# Side-chain requirements of a minibinder interface with PqqD

## The starting complex

The starting design was a 64-residue minibinder of three helices, directed against coenzyme PQQ synthesis protein D (PqqD) from Lentisphaerota. All structures and binding outcomes described here were predicted by computation, and none was measured in an assay.

Target sequence: MPRHDDSRQSQPAAPVSRRDALRSIPAITPGVTYREDDDGHVLVQVPVPPRRGFLGFFQTAAGTRKVRLDSIGAFVIKQIDGRRCVADIVDAFASQYRSNRREAELCIADFLKSLTQRNIIVIGVR

Starting binder sequence: SEEEKVEFLKYANKLFISEIKANGSGAFHSEERAERIFELARERFGEEFARKVERLYEVLKELF

In silico complex, binder last:
């Protein structure tokens, strides 16, 4: 029957435009904290949960992992308030450092990717 | 529960970025793995949540 759009499984979702992706809203991962020092650097503390998963309850002690951000990273992480989209953060960065908008966009995207990989932030979508 | 959804999204964020990084701009086996994550999301939390996870994947592919 030609109405089976199961072949739409090869195209299950339309690609998101770059403009729409930049409207996504990063947020600090629950439980993550950070503190700014005198040099304008930031120490991020990422909780390491006890062993979770399907084997049972906690089998390891909880702890933290530390990530240090330089002054530029510190500026950016302070922009992540769960309300600003990525485009807003790019604007703030480009204004602060008087950088080319396109290069700021790439820099912010790369930095946010790094933070996400380290469980420091999550990218939120609607 | 809502806490489980938050943990799933946290894990999905990290997983999708790891897949994208390993293959550059989203290689084919990244798509297959992402589809398994979507199905898991649907089975555990329903179709609406699964569509959110699908959108997250597309956003991360384009953003990163």

Binder helices 1 and 3 met the target around its strand at I121–I123. On helix 1, K10 and N13 lay against target V122, and N13 hydrogen-bonded to the backbone of I123. Binder K14 touched target N119, while I17 rested on T116 and Q117.

Helix 3 ran from target V125 and R126 past V16 and A21 to R18. Binder L56, L60, L63 and the terminal F64 all touched target I123. Each variant was compared with the incumbent, the best design at that point.

## Helix 3 and its neighbours on helix 1

The variant combining L60R and L63I was predicted to leave the binder far less able to bind. Both leucines had packed against target I123, and L63 also against V86, but the variant could not be placed reliably on the target. Arginine brought charge to a nonpolar contact, and β-branched isoleucine suits a helix less well than leucine. Either could have been responsible.

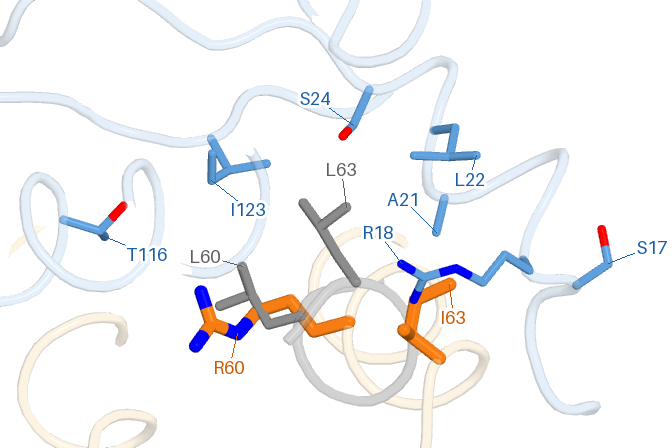
L60R and L63I laid onto the earlier design's pose near target R18, A21 and I123, with old side chains gray, new ones orange and target residues blue. These views use one predicted model apiece and draw its polar contacts as dashes; the description keeps to bonds found in a majority of the models.

For L56F, the computed verdict was a severely impaired binder. The leucine had lain against target I123 and V125, whereas the phenylalanine variant had no dependable binding geometry. Both side chains are hydrophobic, so the ring's size or rigidity was the likely difficulty.

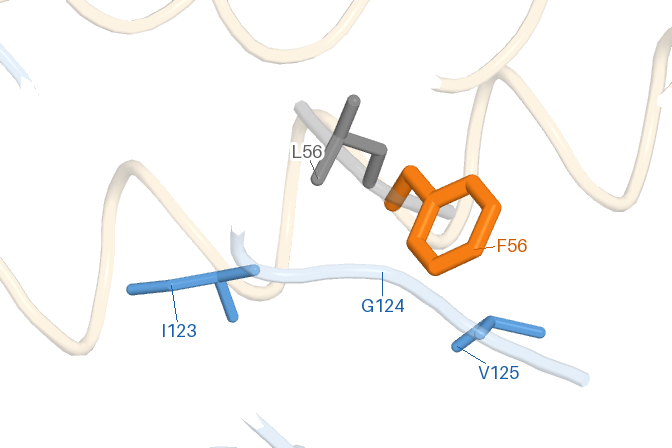
L56F beside target I123, G124 and V125.

E62Y, near the end of helix 3, seemed in the model to bind less strongly than the incumbent. The glutamate had packed on target S17, R18 and A21, with its backbone hydrogen-bonded to R18. Tyrosine gained packing and a hydrogen bond at V16 but lost A21 and the bond to R18, perhaps because the ring shifted the helix end.

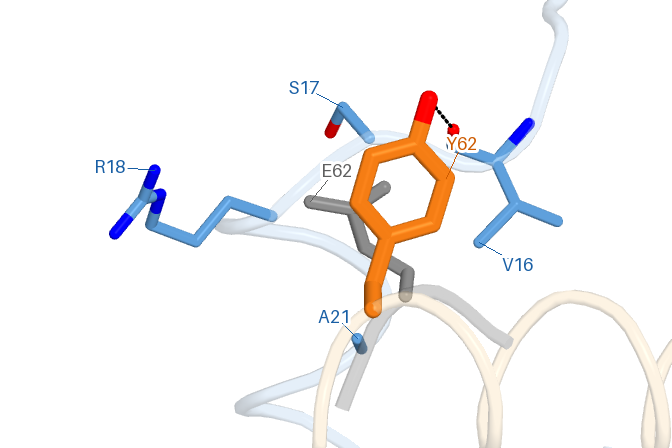
E62Y with target V16, S17, R18 and A21.

The predicted effect of K10R together with E62Q was neutral, and neither was retained. Arginine reproduced the lysine's contacts with target T29 and V122. Glutamine, like tyrosine, turned toward V16 and left A21, but it preserved the backbone bond to R18. A negative charge at position 62 therefore appeared dispensable.

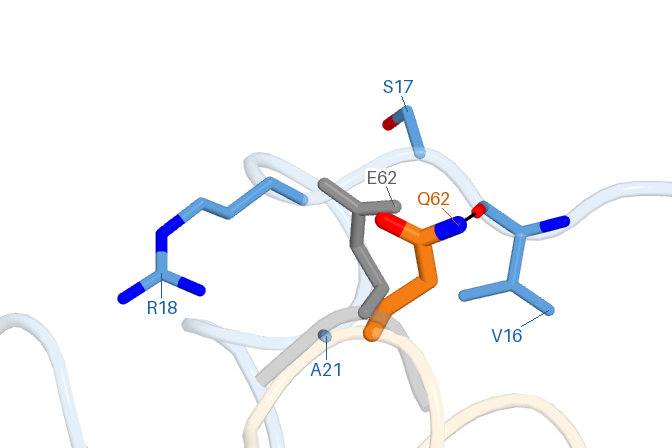
E62Q with target V16, S17, R18 and A21.

I17Y, on helix 1, left a weaker binder in the prediction. Isoleucine had rested on target T116 and Q117. Tyrosine reached K113 and hydrogen-bonded to Q117, while binder F64 took over the contact with T116. The new bond apparently did not compensate for the compact isoleucine's fit.

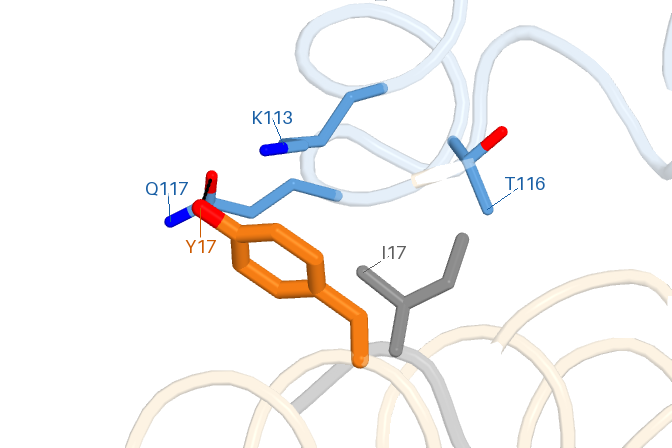
I17Y with target K113, T116 and Q117.

The L63W variant was expected to be much less able to bind. Leucine had fitted against target V86 and I123, its backbone bonded to R18, and with tryptophan no reliable complex emerged. The large indole probably exceeded the available space.

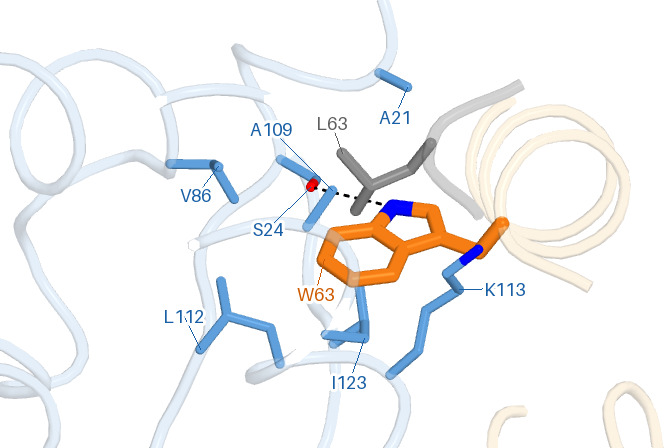
L63W among target A21, V86, L112 and I123.

K14R, on helix 1, was judged an equivalent binder in the model. Arginine kept the lysine's packing on target N119 and added a hydrogen bond to it. Elsewhere, binder K10 lost target T29 and binder L56 lost I123, which may have offset any benefit.

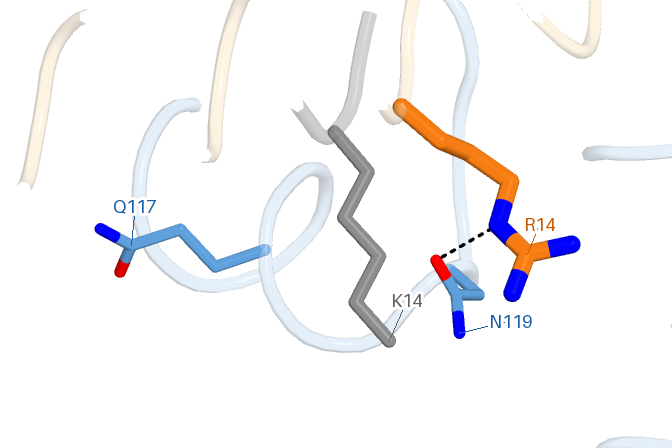
K14R near target Q117 and N119.

L63F was predicted to bind far less strongly than the incumbent. As with tryptophan, the leucine's contacts with target V86 and I123 gave way to an uncertain placement. Even the smaller ring seemed ill suited, suggesting that this site selected for shape as well as hydrophobicity.

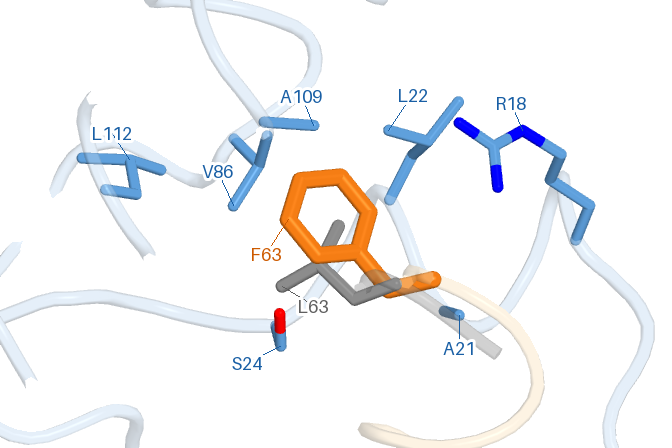
L63F among target R18, A21, V86 and L112.

## The margins of the interface and the binder's terminus

The modelled effect of E58D, on helix 3, was neutral. Aspartate kept both the charge and the contact with target V16, so the glutamate's extra length evidently mattered little.

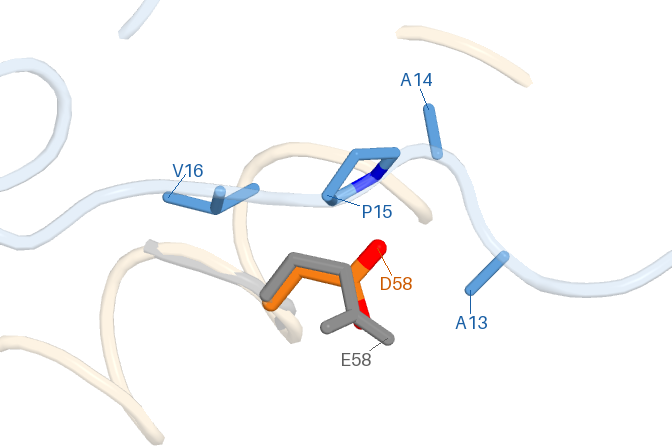
E58D beside target A13 to V16.

K21F with L60I left a predicted binder as good as the incumbent, and the pair was not kept. On helix 1, K21 had only grazed target Q117, whereas phenylalanine packed against K113. On helix 3, isoleucine lost the leucine's contact with I123. A gain may have cancelled a loss, or both substitutions may have been unimportant.

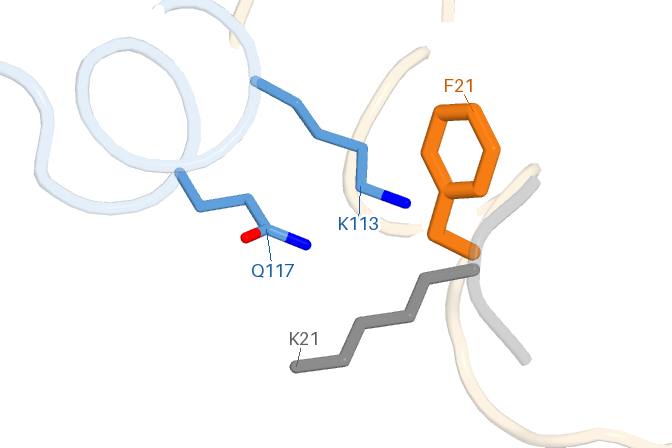
K21F near target K113 and Q117.

The variant carrying I17R and F64W was computed to be less able to bind. Arginine left target T116 and hydrogen-bonded to Q117 and the backbone of K113. Tryptophan bonded to the backbone of A109 and touched T116, but gave up the phenylalanine's packing on L112 and I123. Polar bonds seemed a poor exchange for nonpolar packing, although the two effects could not be separated.

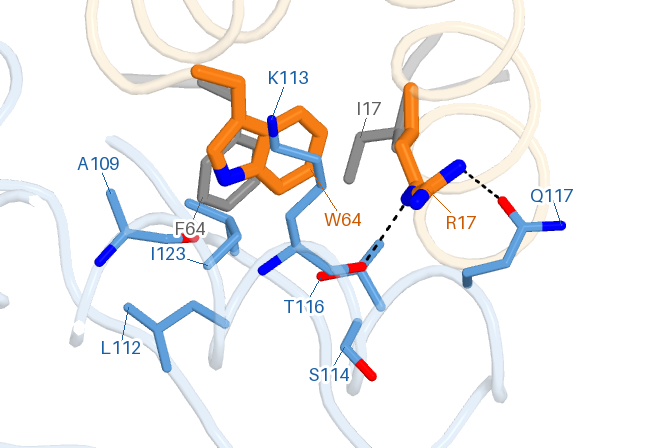
I17R and F64W with target A109, L112, K113, T116, Q117 and I123.

## The binder's outer surface

For L40K, on helix 2, the predicted verdict was an equivalent binder. Neither leucine nor lysine made a persistent contact with the target, which probably explained the tolerance for charge.

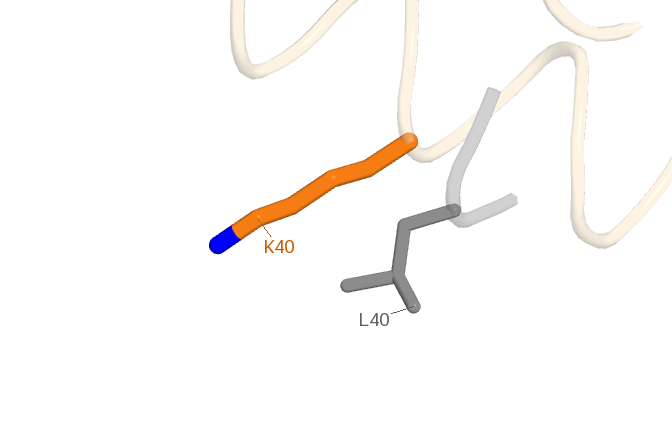
L40K, with no target residue close enough to be drawn.

E7K, early in helix 1, seemed in the model to bind about as strongly as the incumbent. Neither side chain engaged the target consistently. Binder K21 settled against target Q117, without evident benefit.

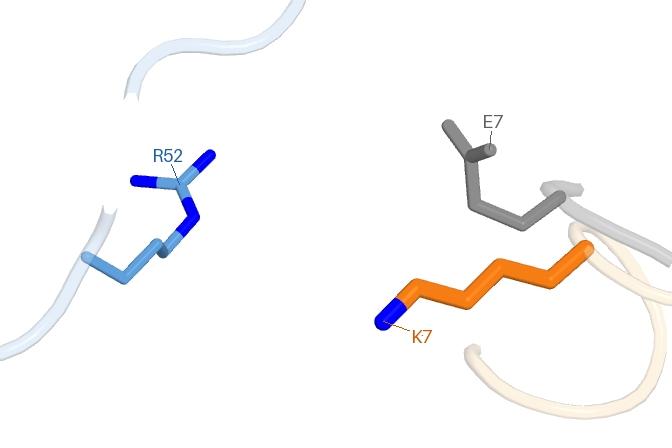
E7K with target R52.

## The face toward target V16

The computed effect of E62R was neutral. Arginine behaved like glutamine, losing target A21, hydrogen-bonding to the backbone of V16 and keeping its own backbone bond to R18. Flexible side chains of either charge thus sufficed. Only tyrosine had lost the R18 bond and lowered predicted binding, suggesting that the backbone's position mattered more than charge.

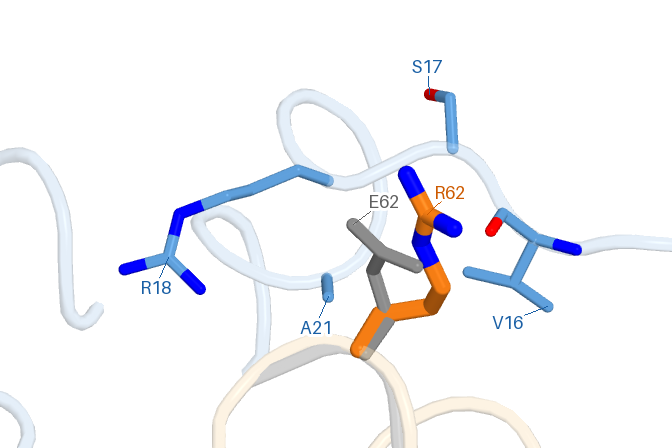
E62R with target V16, S17, R18 and A21.

R55Y, on helix 3, left a stronger predicted binder and became the incumbent. Arginine had hydrogen-bonded to the backbone of target R126, whereas tyrosine packed on V16. Binder V6, L9 and K52 gained contacts with target P30, V125 and R126 respectively, while V59 lost V125. Covering a valine with an aromatic ring was plausibly worth more than the lost hydrogen bond.

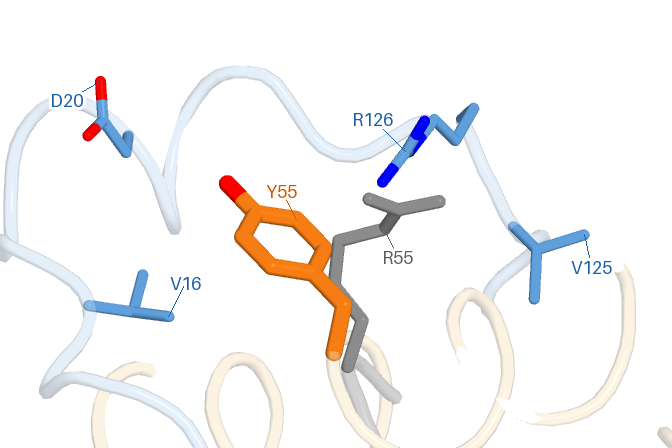
R55Y with target V16, D20, V125 and R126.

## Helix 1 along target P30 and T116–V122

Added to R55Y, K10E was predicted to leave the binder just as able to bind, and was not retained. The lysine had touched target T29, while glutamate lay against P30 and V122. Binder Y55 and V59 gained target V125 and K14 regained N119, but the new contacts of V6, L9 and K52 disappeared. The rearrangement appeared to be an even trade.

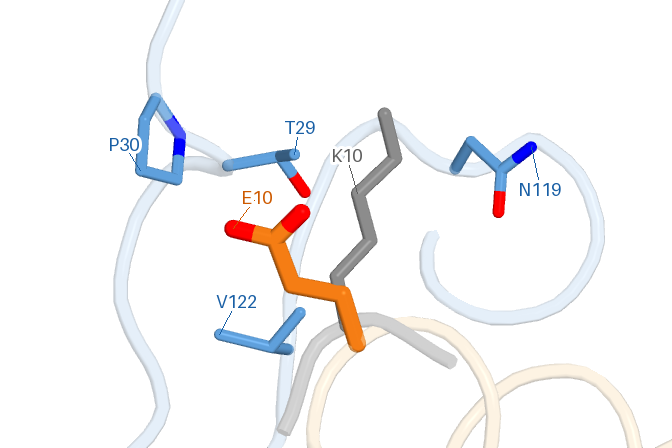
K10E with target T29, P30, N119 and V122.

For K21V, the modelled verdict was an improved binder, which became the incumbent with R55Y retained. The lysine had made no lasting contact, whereas valine packed on target Q117. A short nonpolar side chain may have settled there more readily than a mobile lysine beside the positively charged target K113. Other shifts complicated this reading: binder K14, Y55 and V59 gained contacts while V6, L9 and N13 lost some, much as in the neutral K10E variant.

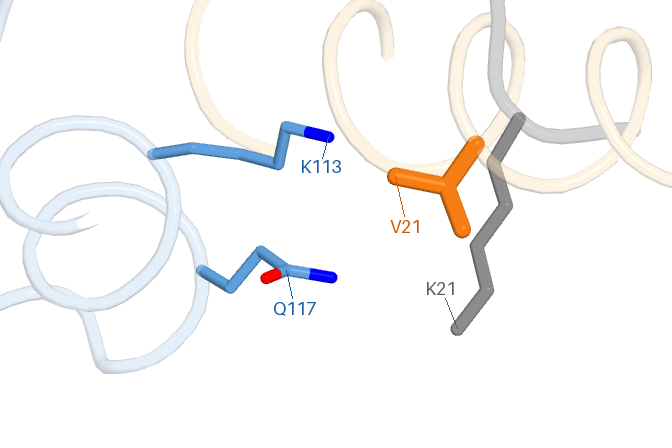
K21V near target K113 and Q117.

The variant combining K10E and K14Q was predicted to bind more strongly than the incumbent, and both substitutions were kept. Glutamate exchanged target T29 for P30 while remaining on V122. Glutamine kept the packing on N119 and hydrogen-bonded to both N119 and the backbone of T116.

Arginine at position 14 had bonded to N119 without benefit, so the bond to T116 was a plausible source of the gain. However, K14Q was never tested alone, and K10E had been neutral only before K21V was present, so the credit belonged to the pair.

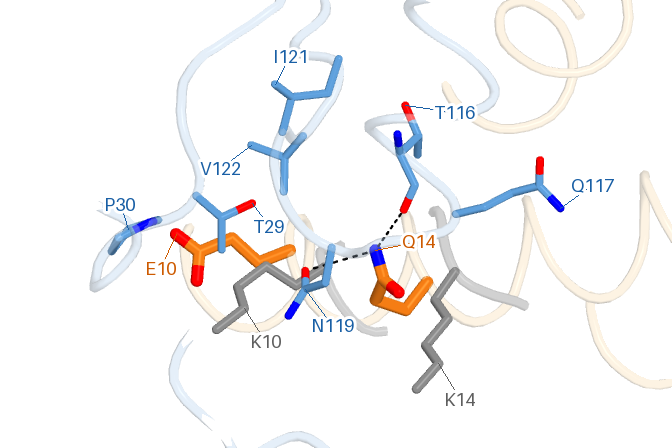
K10E and K14Q with target T29, P30, T116, N119 and V122.

## What the target favored

The best design carried K10E, K14Q, K21V and R55Y, and was predicted to bind far better than the starting design.

Final binder sequence: SEEEKVEFLEYANQLFISEIVANGSGAFHSEERAERIFELARERFGEEFARKVEYLYEVLKELF

Its interface was modelled with confidence and also included binder F8 and L40 against target F54.

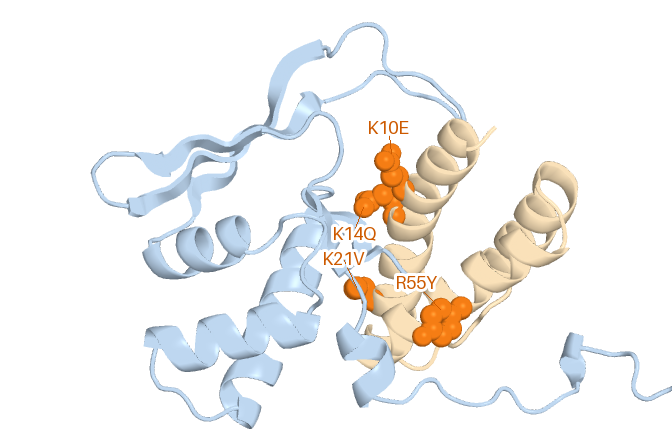
The whole final complex, with the target pale blue, the binder pale orange and the side chains that differ from the start as orange spheres.

The predictions favored a close-fitting nonpolar core on helix 3, with binder L56 on target V125 and L63 on V86. Binder L60 and F64 on target I123 completed this core, although they were changed only in pairs. Binder V59 against target A21 and the N13 bond to the I123 backbone persisted but were never tested by substitution.

Around that core, the predictions favored tyrosine at binder position 55 over target V16, and compact aliphatic residues at 17 and 21 along target T116 and Q117. They also favored glutamine at 14, bonding to target T116 and N119, in combination with glutamate at 10. Position 62 accepted flexible polar side chains that preserved the backbone bond to target R18, and positions 7, 40 and 58 tolerated the changes tried.

The substitutions to avoid, on these predictions, were aromatic rings at binder positions 56 and 63 above all, followed by tyrosine at 17 or 62. The pairs L60R with L63I and I17R with F64W were also disfavored, the latter suggesting that extra hydrogen bonds were no substitute for well-fitted nonpolar packing.